The target was a muconolactone isomerase domain-containing protein from Bacillales: MRFLVHVKIDPAASKEEIAELLPAEQTRFAELVEQGLINTFYLSHTRDEHWSLCIADSVDELKTALKSLPLYKFMKIEHTQLIDDTNQA

The starting binder was a nanobody (VHH), numbered here sequentially along its chain: EVQLVESGGGVVQPGRSLRLSCAASGFIFIAFQMHWVRQAPGKGLEWIGWINMWLQTKYNPSLKSLVTISRDDSTNTLYLQMNSLRAEDTAIYYCARPRGSSDDFSNFYWGKGTLVTVSS

A model of the two together, with the target as the first chain:
């Protein structure tokens, strides 16, 4: 299943807490990219907002992966299931 | 495939500045922390610093005042600015990308390096 995921960091979140978590966030995000769950990634020029194409077997798998991100508690997340590209073959 | 290609090396006079580039391909460059590492003749690897996707940087304390790491995510290019070069800065300079969750440099993806020679 393919999902368009939009993430925005809550502007009210503590900048000090975010900065302390960014190294762990970097590591976990990169793992999800290497696993293929995050397939495409676009970052805003201010770097506080991003969009990604995610590949997961279910909404629950997607949500579990996103909850594993250290910054999850500061994220405002929207997701939209996309049509499956294999239906276009 | 992950490819990292360093450039900008060469012979420079002491006291000059030099900017090295690392062209990245085969992965989502913006999503990864990137490192610069160097190896002087007959020495081990010396870590220079890293920059992450949020533009946080960390530097080897012994080099902190002499180097600046930056990235241009629109061109998939990593940069190392070096100032006030000395003979001891003669080394092969590598860019490197982490693999998985490991902090072990032996598991990183590496470029082939670019040689910087600081000589009169």
């Amino acid at each position: 299943m393919r999902f368009l995921v939009h993430v925005k960091i809550d502007p009210a979140a503590s900048k000090e807490e975010i900065a302390e978590l960014l190294p762990a966030e970097q590591t976990r995000f990169a793992e999800l990219v290497e696993q293929g769950l995050i397939n495409t990634f676009y970052l805003s020029h201010t770097r506080d907002e991003h969009w990604s194409l995610c590949i997961a077997d279910s909404v629950d798998e997607l949500k579990t992966a996103l909850k594993s991100l250290p910054l999850y508690k500061f994220m405002k997340i929207e997701h939209t299931q996309l049509i499956d590209d294999t239906n276009q073959a | 495939e992950v490819q990292l290609v360093e450039s900008g090396g060469g012979v420079v006079q002491p006291g000059r500045s030099l900017r090295l580039s690392c062209a990245a391909s085969g992965f989502i460059f913006i999503a990864f922390q990137m490192h610069w590492v160097r190896q002087a003749p007959g020495k081990g690897l010396e870590w220079i610093g890293w920059i992450n996707m949020w533009l946080q940087t960390k530097y080897n304390p012994s080099l902190k005042s002499l180097v600046t790491i930056s990235r241009d995510d629109s061109t998939n290019t990593l940069y190392l600015q070096m100032n006030s070069l000395r003979a001891e800065d003669t080394a092969i300079y590598y860019c490197a990308r982490p693999r998985g969750s490991s902090d072990d440099f032996s598991n990183f993806y590496w470029g082939k390096g670019t040689l910087v020679t600081v000589s009169s």

The site combined a helical stretch of the target, including Leu22, Gln26, Phe29 and Glu34, with loop residues Phe41, Leu43 and Arg47. The nanobody's CDR1 and CDR2 covered the hydrophobic residues, CDR3 lay against target Glu31 and Glu34, and framework Asp73 formed a salt bridge with target Arg47. All structures and outcomes here were predicted computationally, and none was tested by experiment.

The first variant of the nanobody, Gln56Glu/Ser101Ala, left predicted affinity about the same and was not kept. In CDR2, Gln56 had hydrogen-bonded to the backbone of target Ala19 and rested on Leu22, whereas glutamate found no lasting partner. In CDR3, alanine gave up the serine's hydrogen bond to target Glu31. The binder also shifted, bringing more of CDR1 onto target Phe41, which may have offset the losses.

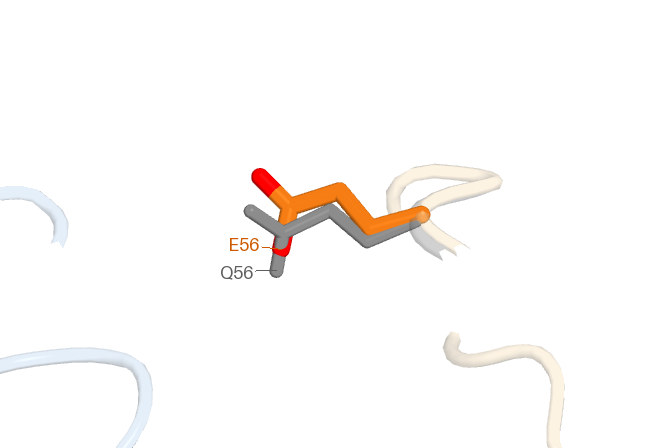
Gln56Glu, with the old binder laid onto the new pose and no target residue near enough to draw; close-ups show old side chains gray, new ones orange and target residues blue. These views use one predicted model apiece and draw its polar contacts as dashes; the description keeps to bonds found in a majority of the models.

Met53Val/Arg99Asn/Gly100His was predicted to bind far more weakly. Met53 in CDR2 had lain against target Gln26, Phe29 and Phe41, while CDR3 Arg99 grazed target Glu34 and the Gly100 backbone hydrogen-bonded to it. A short, branched valine may not reach as far as methionine, but the variant could not be placed reliably and no single mutation could be blamed.

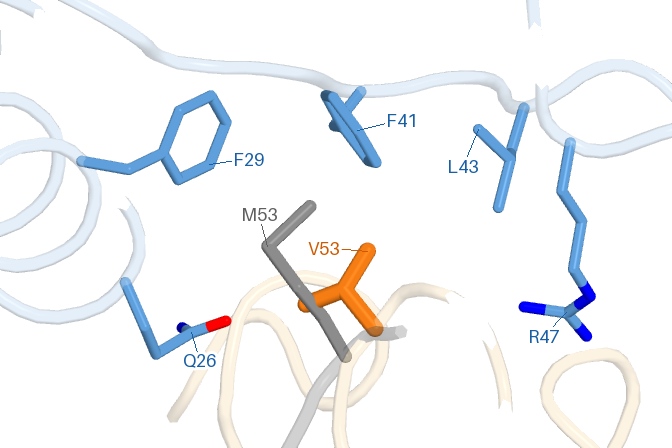
Met53Val with target Gln26, Phe29, Phe41, Leu43 and Arg47.

Ser101Ala alone made no appreciable difference to computed binding, so the starting sequence remained the working design. Without the hydroxyl, the hydrogen bond to target Glu31 disappeared, and alanine only brushed Thr27 and Glu31. That bond was apparently worth little, as is common where water competes for the same groups.

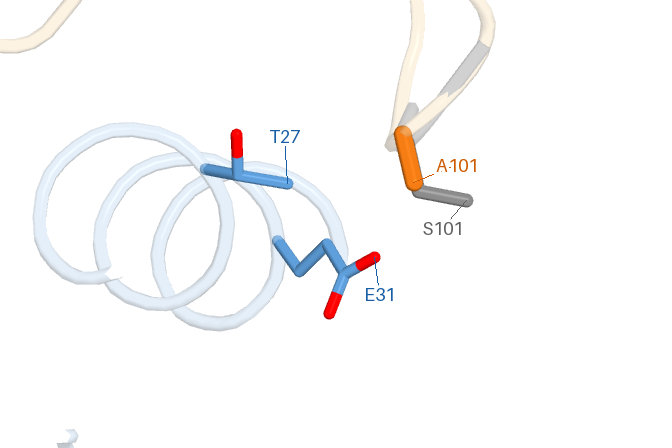
Ser101Ala beside target Thr27 and Glu31.

With Gln33Glu/Ser101Ala/Asp103Arg, predicted affinity rose, and this became the working design. CDR1 residue 33 stayed against target Gln26. In CDR3, Asp103 had lacked a stable partner, but the longer arginine hydrogen-bonded to target Thr27, and its positive charge may have suited this glutamate-rich helix. Since Ser101Ala alone had been neutral, the gain probably involved one or both of the other mutations.

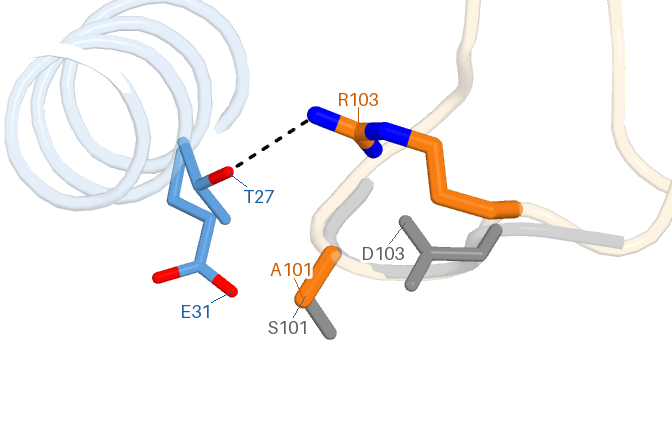
Ser101Ala and Asp103Arg with target Thr27 and Glu31.

Computed binding went down sharply with Ile28Asp/Trp54Val. CDR1 Ile28 had touched target Val33 and Thr40, and CDR2 Trp54 had covered target Leu22, Glu25 and Gln26. No dependable pose emerged, plausibly because one mutation put a charge on a largely nonpolar contact while the other removed a broad aromatic surface.

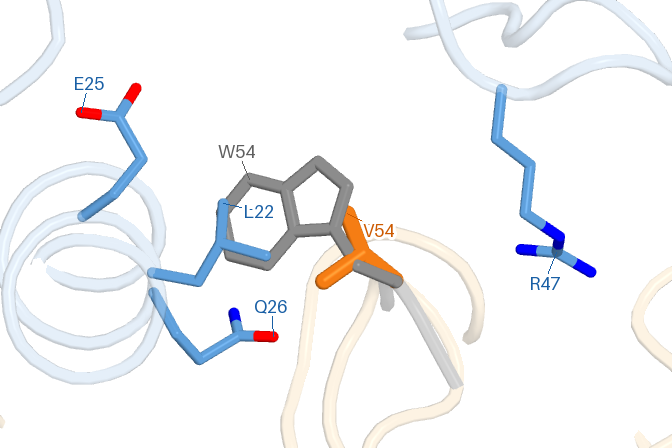
Trp54Val, laid onto the earlier design's pose, with target Leu22, Glu25, Gln26 and Arg47.

Gln56Glu on its own gave a much poorer predicted binder. The glutamine had still been bonded to the backbone of target Ala19 and touching Leu22, and the variant's position was uncertain. Glutamate cannot donate a hydrogen bond to a backbone carbonyl, which may have mattered here. Its tolerance in the first variant suggested that the cost depended on the surrounding sequence and pose.

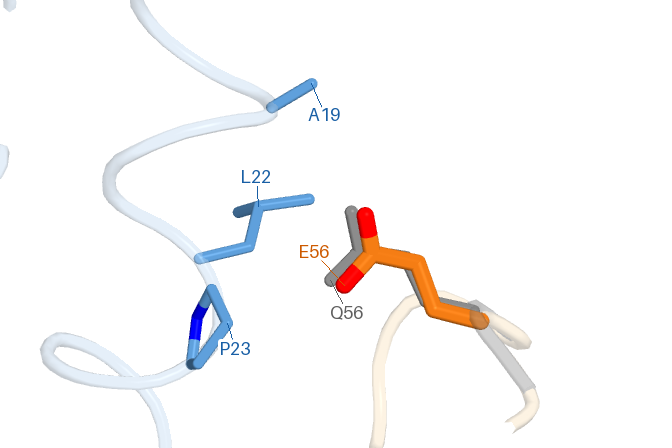
Gln56Glu near target Ala19, Leu22 and Pro23.

Leu55Glu, in CDR2, was predicted to bind worse. Leucine had leaned on target Arg47, and glutamate kept that contact while adding a salt bridge. The new pairing may not have repaid the cost of stripping water from a carboxylate, particularly as binder Asp73 already paired with the same arginine.

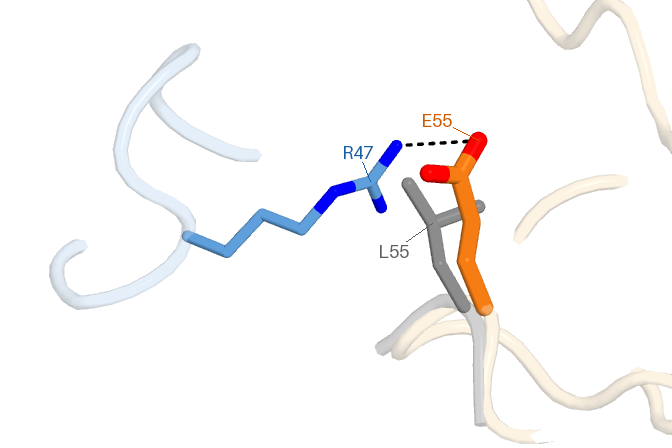
Leu55Glu beside target Arg47.

Arg97Ile, at the base of CDR3, was predicted to bind more tightly and was carried forward. Arginine had formed a salt bridge with target Glu34, whereas isoleucine made no persistent target contact. The binder moved: Ile28 gained target Phe29 and Phe41, Ala31 gained Phe41 but lost its backbone bond to Gln26, and Phe32 left target Ala30 and Val33. The benefit was probably indirect, with CDR1 settling further onto the aromatic patch.

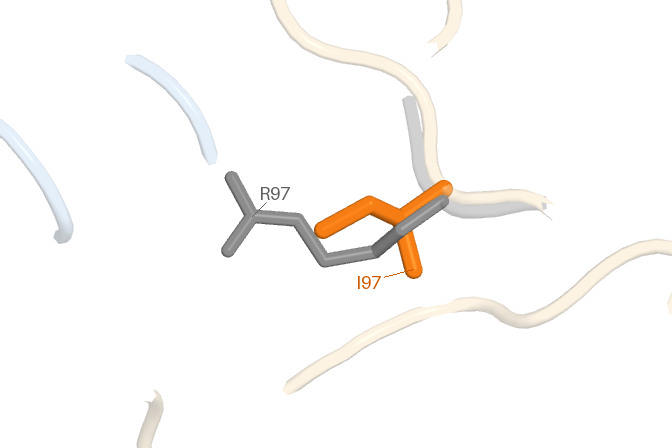
Arg97Ile, with the old binder laid onto the new pose and no target residue close enough to show.

Predicted affinity fell steeply with Glu33Gln/Asn52Asp/Gln56Asp. Residue 33 kept its backbone bond to target Gln26 and gained contact with Leu22, while CDR2 residue 52 nearly lost its hold on that leucine. Asp56 formed a salt bridge with target Lys15, and binder Ala101 came away from target Ala24. A carboxylate beside the leucine may have been costly, though the three effects could not be separated.

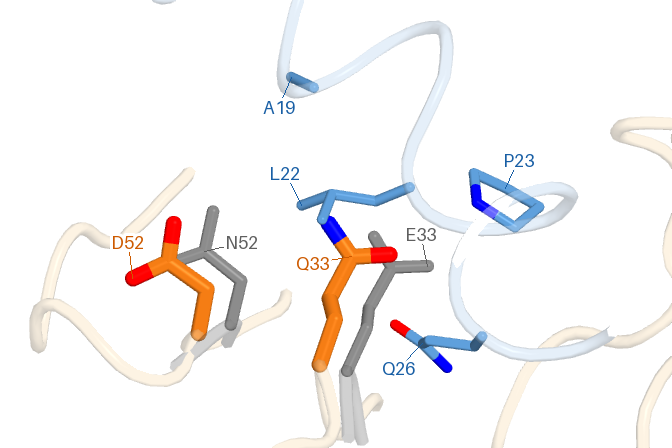
Glu33Gln and Asn52Asp with target Ala19, Leu22, Pro23 and Gln26.

The single mutation Arg103Tyr made a far poorer predicted binder. In the shifted pose, arginine had hydrogen-bonded to the backbone of target Ala19 and lain along Pro23; tyrosine kept only the proline contact. Binder Asn52, Pro98 and Ala101 also lost their contacts with target Leu22, Gln26 and Ala24, respectively, suggesting that arginine helped seat the loops along the helix.

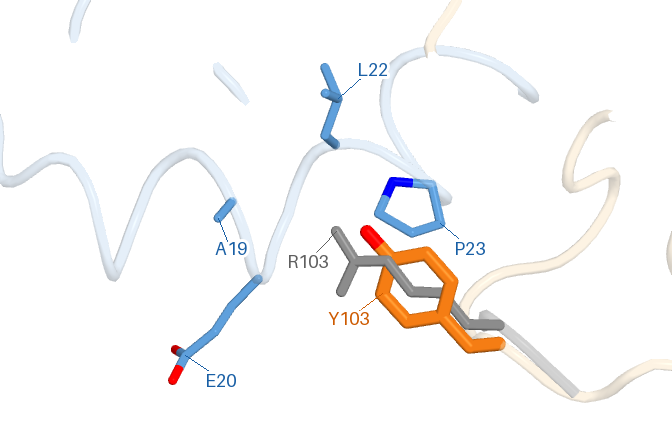
Arg103Tyr with target Ala19, Glu20, Leu22 and Pro23.

Computed binding went up with Ile30Val/Gln56Glu, which became the working design. The smaller valine preserved CDR1's contact with target Phe41 and Leu43. Gln56 by now only skimmed target Lys15, and glutamate turned that into a salt bridge. With no bond to target Ala19 left to lose at this position, a previously harmful mutation may have become useful, although its share of the gain was not isolated. Framework Arg71 also came near the like-charged target Arg47.

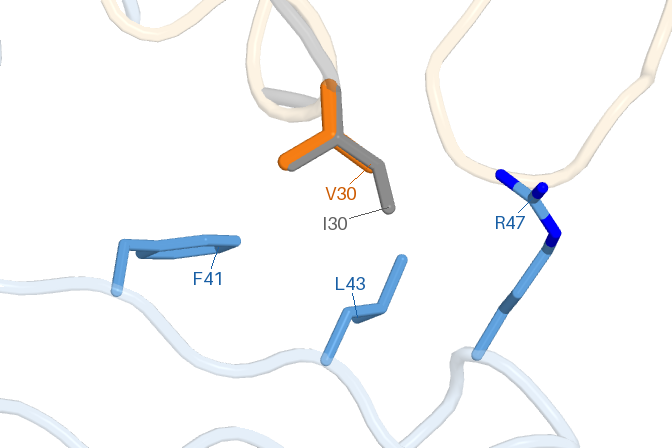
Ile30Val with target Phe41, Leu43 and Arg47.

Ala31Leu/Pro98Asp/Arg99Lys was predicted to bind much worse. Ala31 had sat against target Phe29 and Phe41, the Pro98 backbone had bonded to target Gln26, and Arg99 had scarcely reached target Thr27. Leucine may have been too bulky for the alanine's place, but there was no trustworthy pose to confirm this.

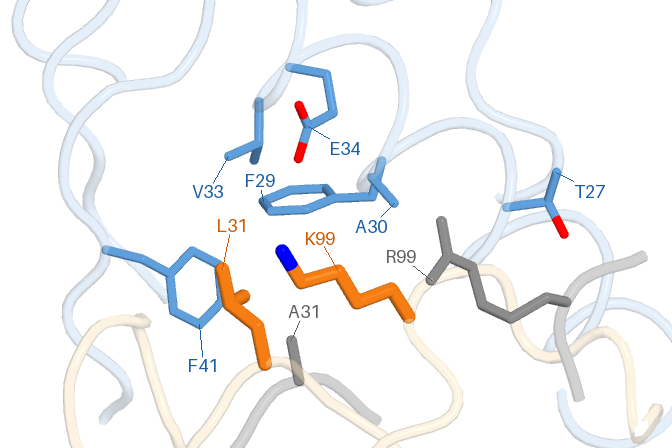
Ala31Leu and Arg99Lys with target Thr27, Phe29, Ala30, Val33, Glu34 and Phe41.

Glu56Gln/Ala101Ser/Arg103Tyr brought a large fall in predicted affinity. Residue 56 lost its salt bridge to target Lys15, while serine, like alanine, hardly met target Pro23 and Ala24. Tyrosine this time retained the contacts with target Ala19 and Pro23, and CDR3 gained others nearby. The contacts alone did not readily explain so large a drop.

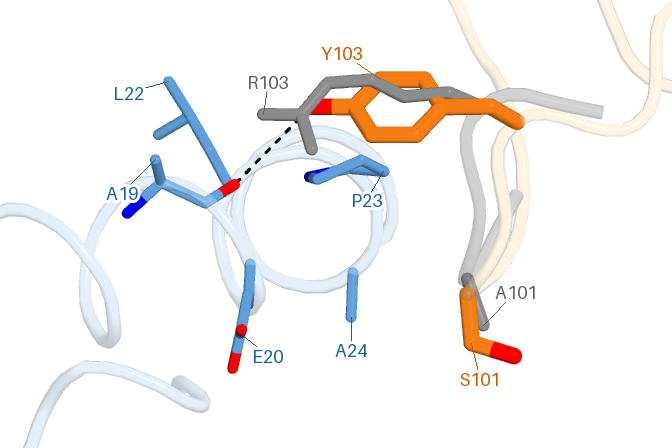
Arg103Tyr and Ala101Ser with target Ala19, Glu20, Leu22, Pro23 and Ala24.

Ala101Ser/Arg103Tyr/Phe105Leu was predicted to bind far more weakly. Phe105 in CDR3 had made no regular target contact, and the variant had no well-defined placement. All the variants carrying Tyr103 had fared badly, making loss of the arginine at target Ala19 and Pro23 the likeliest cause.

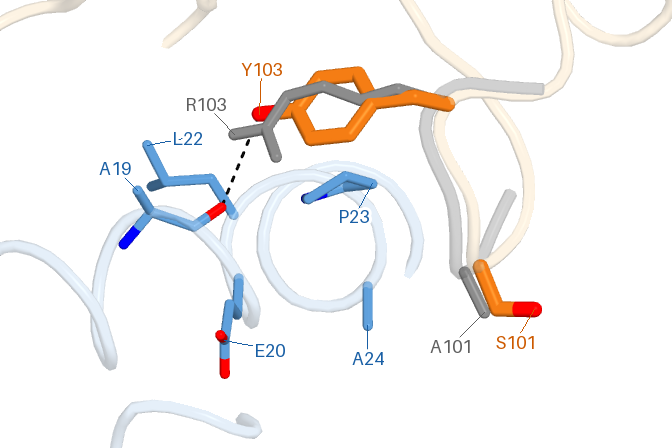
Arg103Tyr and Ala101Ser beside target Ala19, Glu20, Leu22, Pro23 and Ala24.

With Ala31Ser/Glu33Met, computed binding went down greatly. Ala31 had faced target Phe29 and Phe41, and the Glu33 backbone had bonded to target Gln26; the new contacts could not be established. A hydroxyl against the aromatic rings or the loss of charge at position 33 could each have contributed.

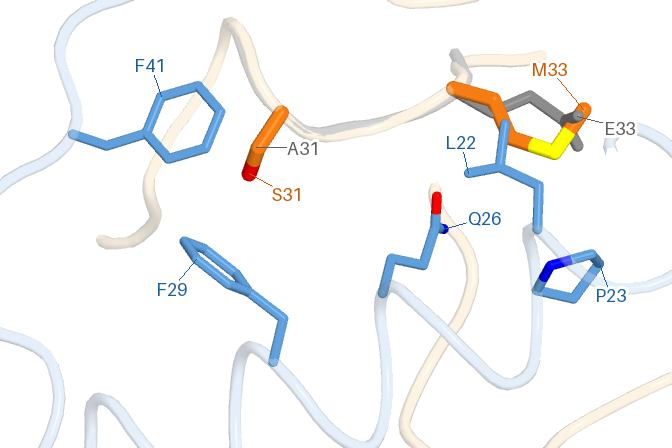
Glu33Met and Ala31Ser, laid onto the earlier design's pose, with target Leu22, Pro23, Gln26, Phe29 and Phe41.

Val30Thr/Ala31Val was a poorer predicted binder. Threonine still met target Phe41 and Leu43, but brought a polar group to a hydrophobic surface. Val31 kept both target phenylalanines and added Gln26, while neighbouring binder Phe32 lost target Phe29. Either added polarity or crowding within CDR1 may have been responsible.

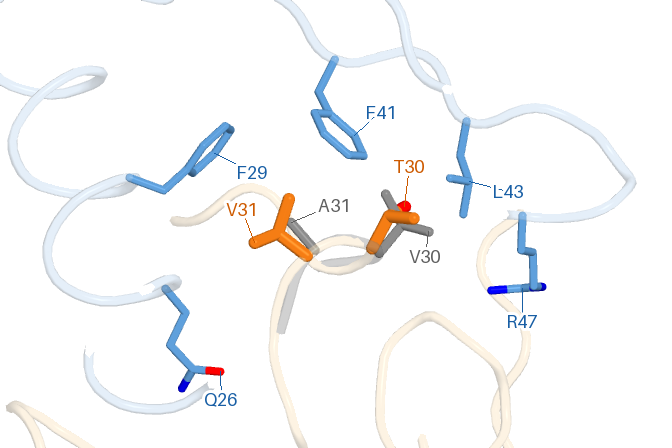
Ala31Val and Val30Thr with target Gln26, Phe29, Phe41, Leu43 and Arg47.

Predicted affinity fell a long way with Glu33Tyr/Pro98Asp/Gly100Tyr. All three positions kept their backbone hydrogen bonds. Tyr33 added packing against target Leu22 and Gln26, and Tyr100 spread over target Thr27, Ala30 and Glu31 and bonded to Glu34. However, binder Asn52 left target Leu22, and Arg103 lost its bond to target Ala19. The large rings may have won their contacts at the expense of more valuable ones.

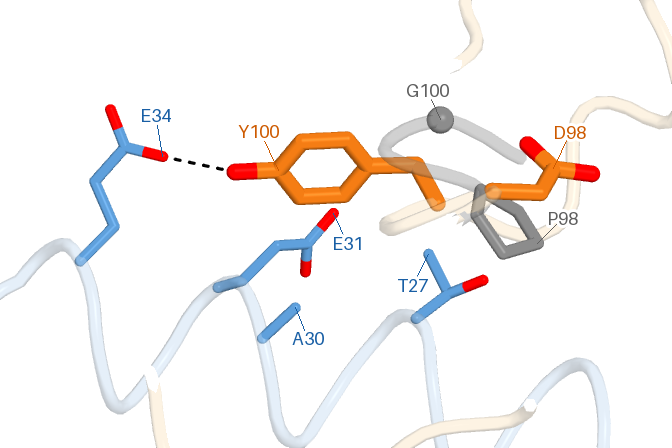
Gly100Tyr and Pro98Asp, with the old binder laid onto the new pose, near target Thr27, Ala30, Glu31 and Glu34.

Trp54Tyr/Asp104Glu was a better predicted binder and was adopted. Tyrosine kept the tryptophan's contacts with target Ile18, Leu22 and Arg47, though not its hydrogen bond to the Arg47 backbone. CDR3 residue 104 had no consistent partner before or after. A smaller aromatic ring seemed sufficient at position 54, but the contacts did not reveal the source of the gain.

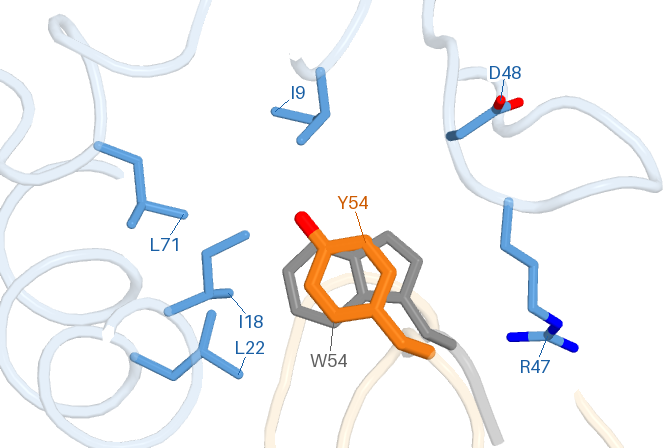
Trp54Tyr with target Ile9, Ile18, Leu22, Arg47, Asp48 and Leu71.

That variant was the best overall, with a confidently modelled interface and far better predicted binding than the start. It carried Ile30Val/Gln33Glu/Trp54Tyr/Gln56Glu/Arg97Ile/Ser101Ala/Asp103Arg/Asp104Glu: EVQLVESGGGVVQPGRSLRLSCAASGFIFVAFEMHWVRQAPGKGLEWIGWINMYLETKYNPSLKSLVTISRDDSTNTLYLQMNSLRAEDTAIYYCAIPRGASREFSNFYWGKGTLVTVSS

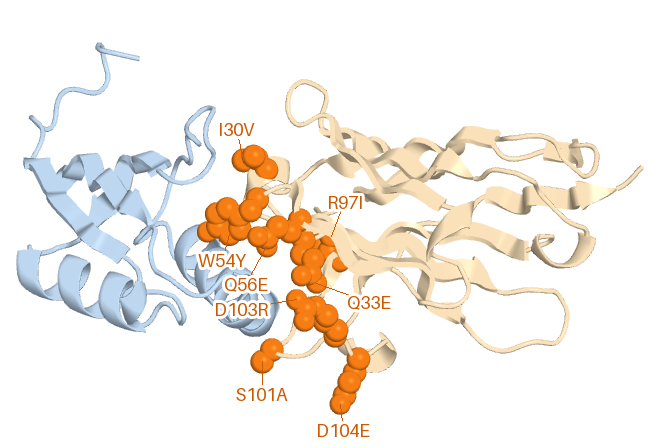
The whole final complex, with the target pale blue, the binder pale orange and side chains that differ from the start as orange spheres.

Taken together, the predictions favored nonpolar cover for target Phe29, Phe41 and Leu43, supplied by binder Ile28, Val30, a small Ala31, Phe32 and Met53. They also favored an aromatic residue at 54 against target Ile18 and Leu22, and leucine over glutamate at 55, beside the salt bridge between binder Asp73 and target Arg47. Along the helix, the backbones of binder Glu33, Pro98 and Gly100 held target Gln26 and Thr27. Arginine at 103 was among the best-supported choices, finally engaging target Ala19, Glu20 and Pro23, and isoleucine was preferred to arginine at 97. Glutamate at 56 depended on context, and its bridge to target Lys15 was not among the final steady contacts.

The predictions generally disfavored tyrosine at 103 and variants that put polar groups on the hydrophobic patch, shortened 53 or 54 to valine, or enlarged 31 or 100, although most of that evidence came from combined mutations. An extra salt bridge or added contact did not by itself mean tighter predicted binding.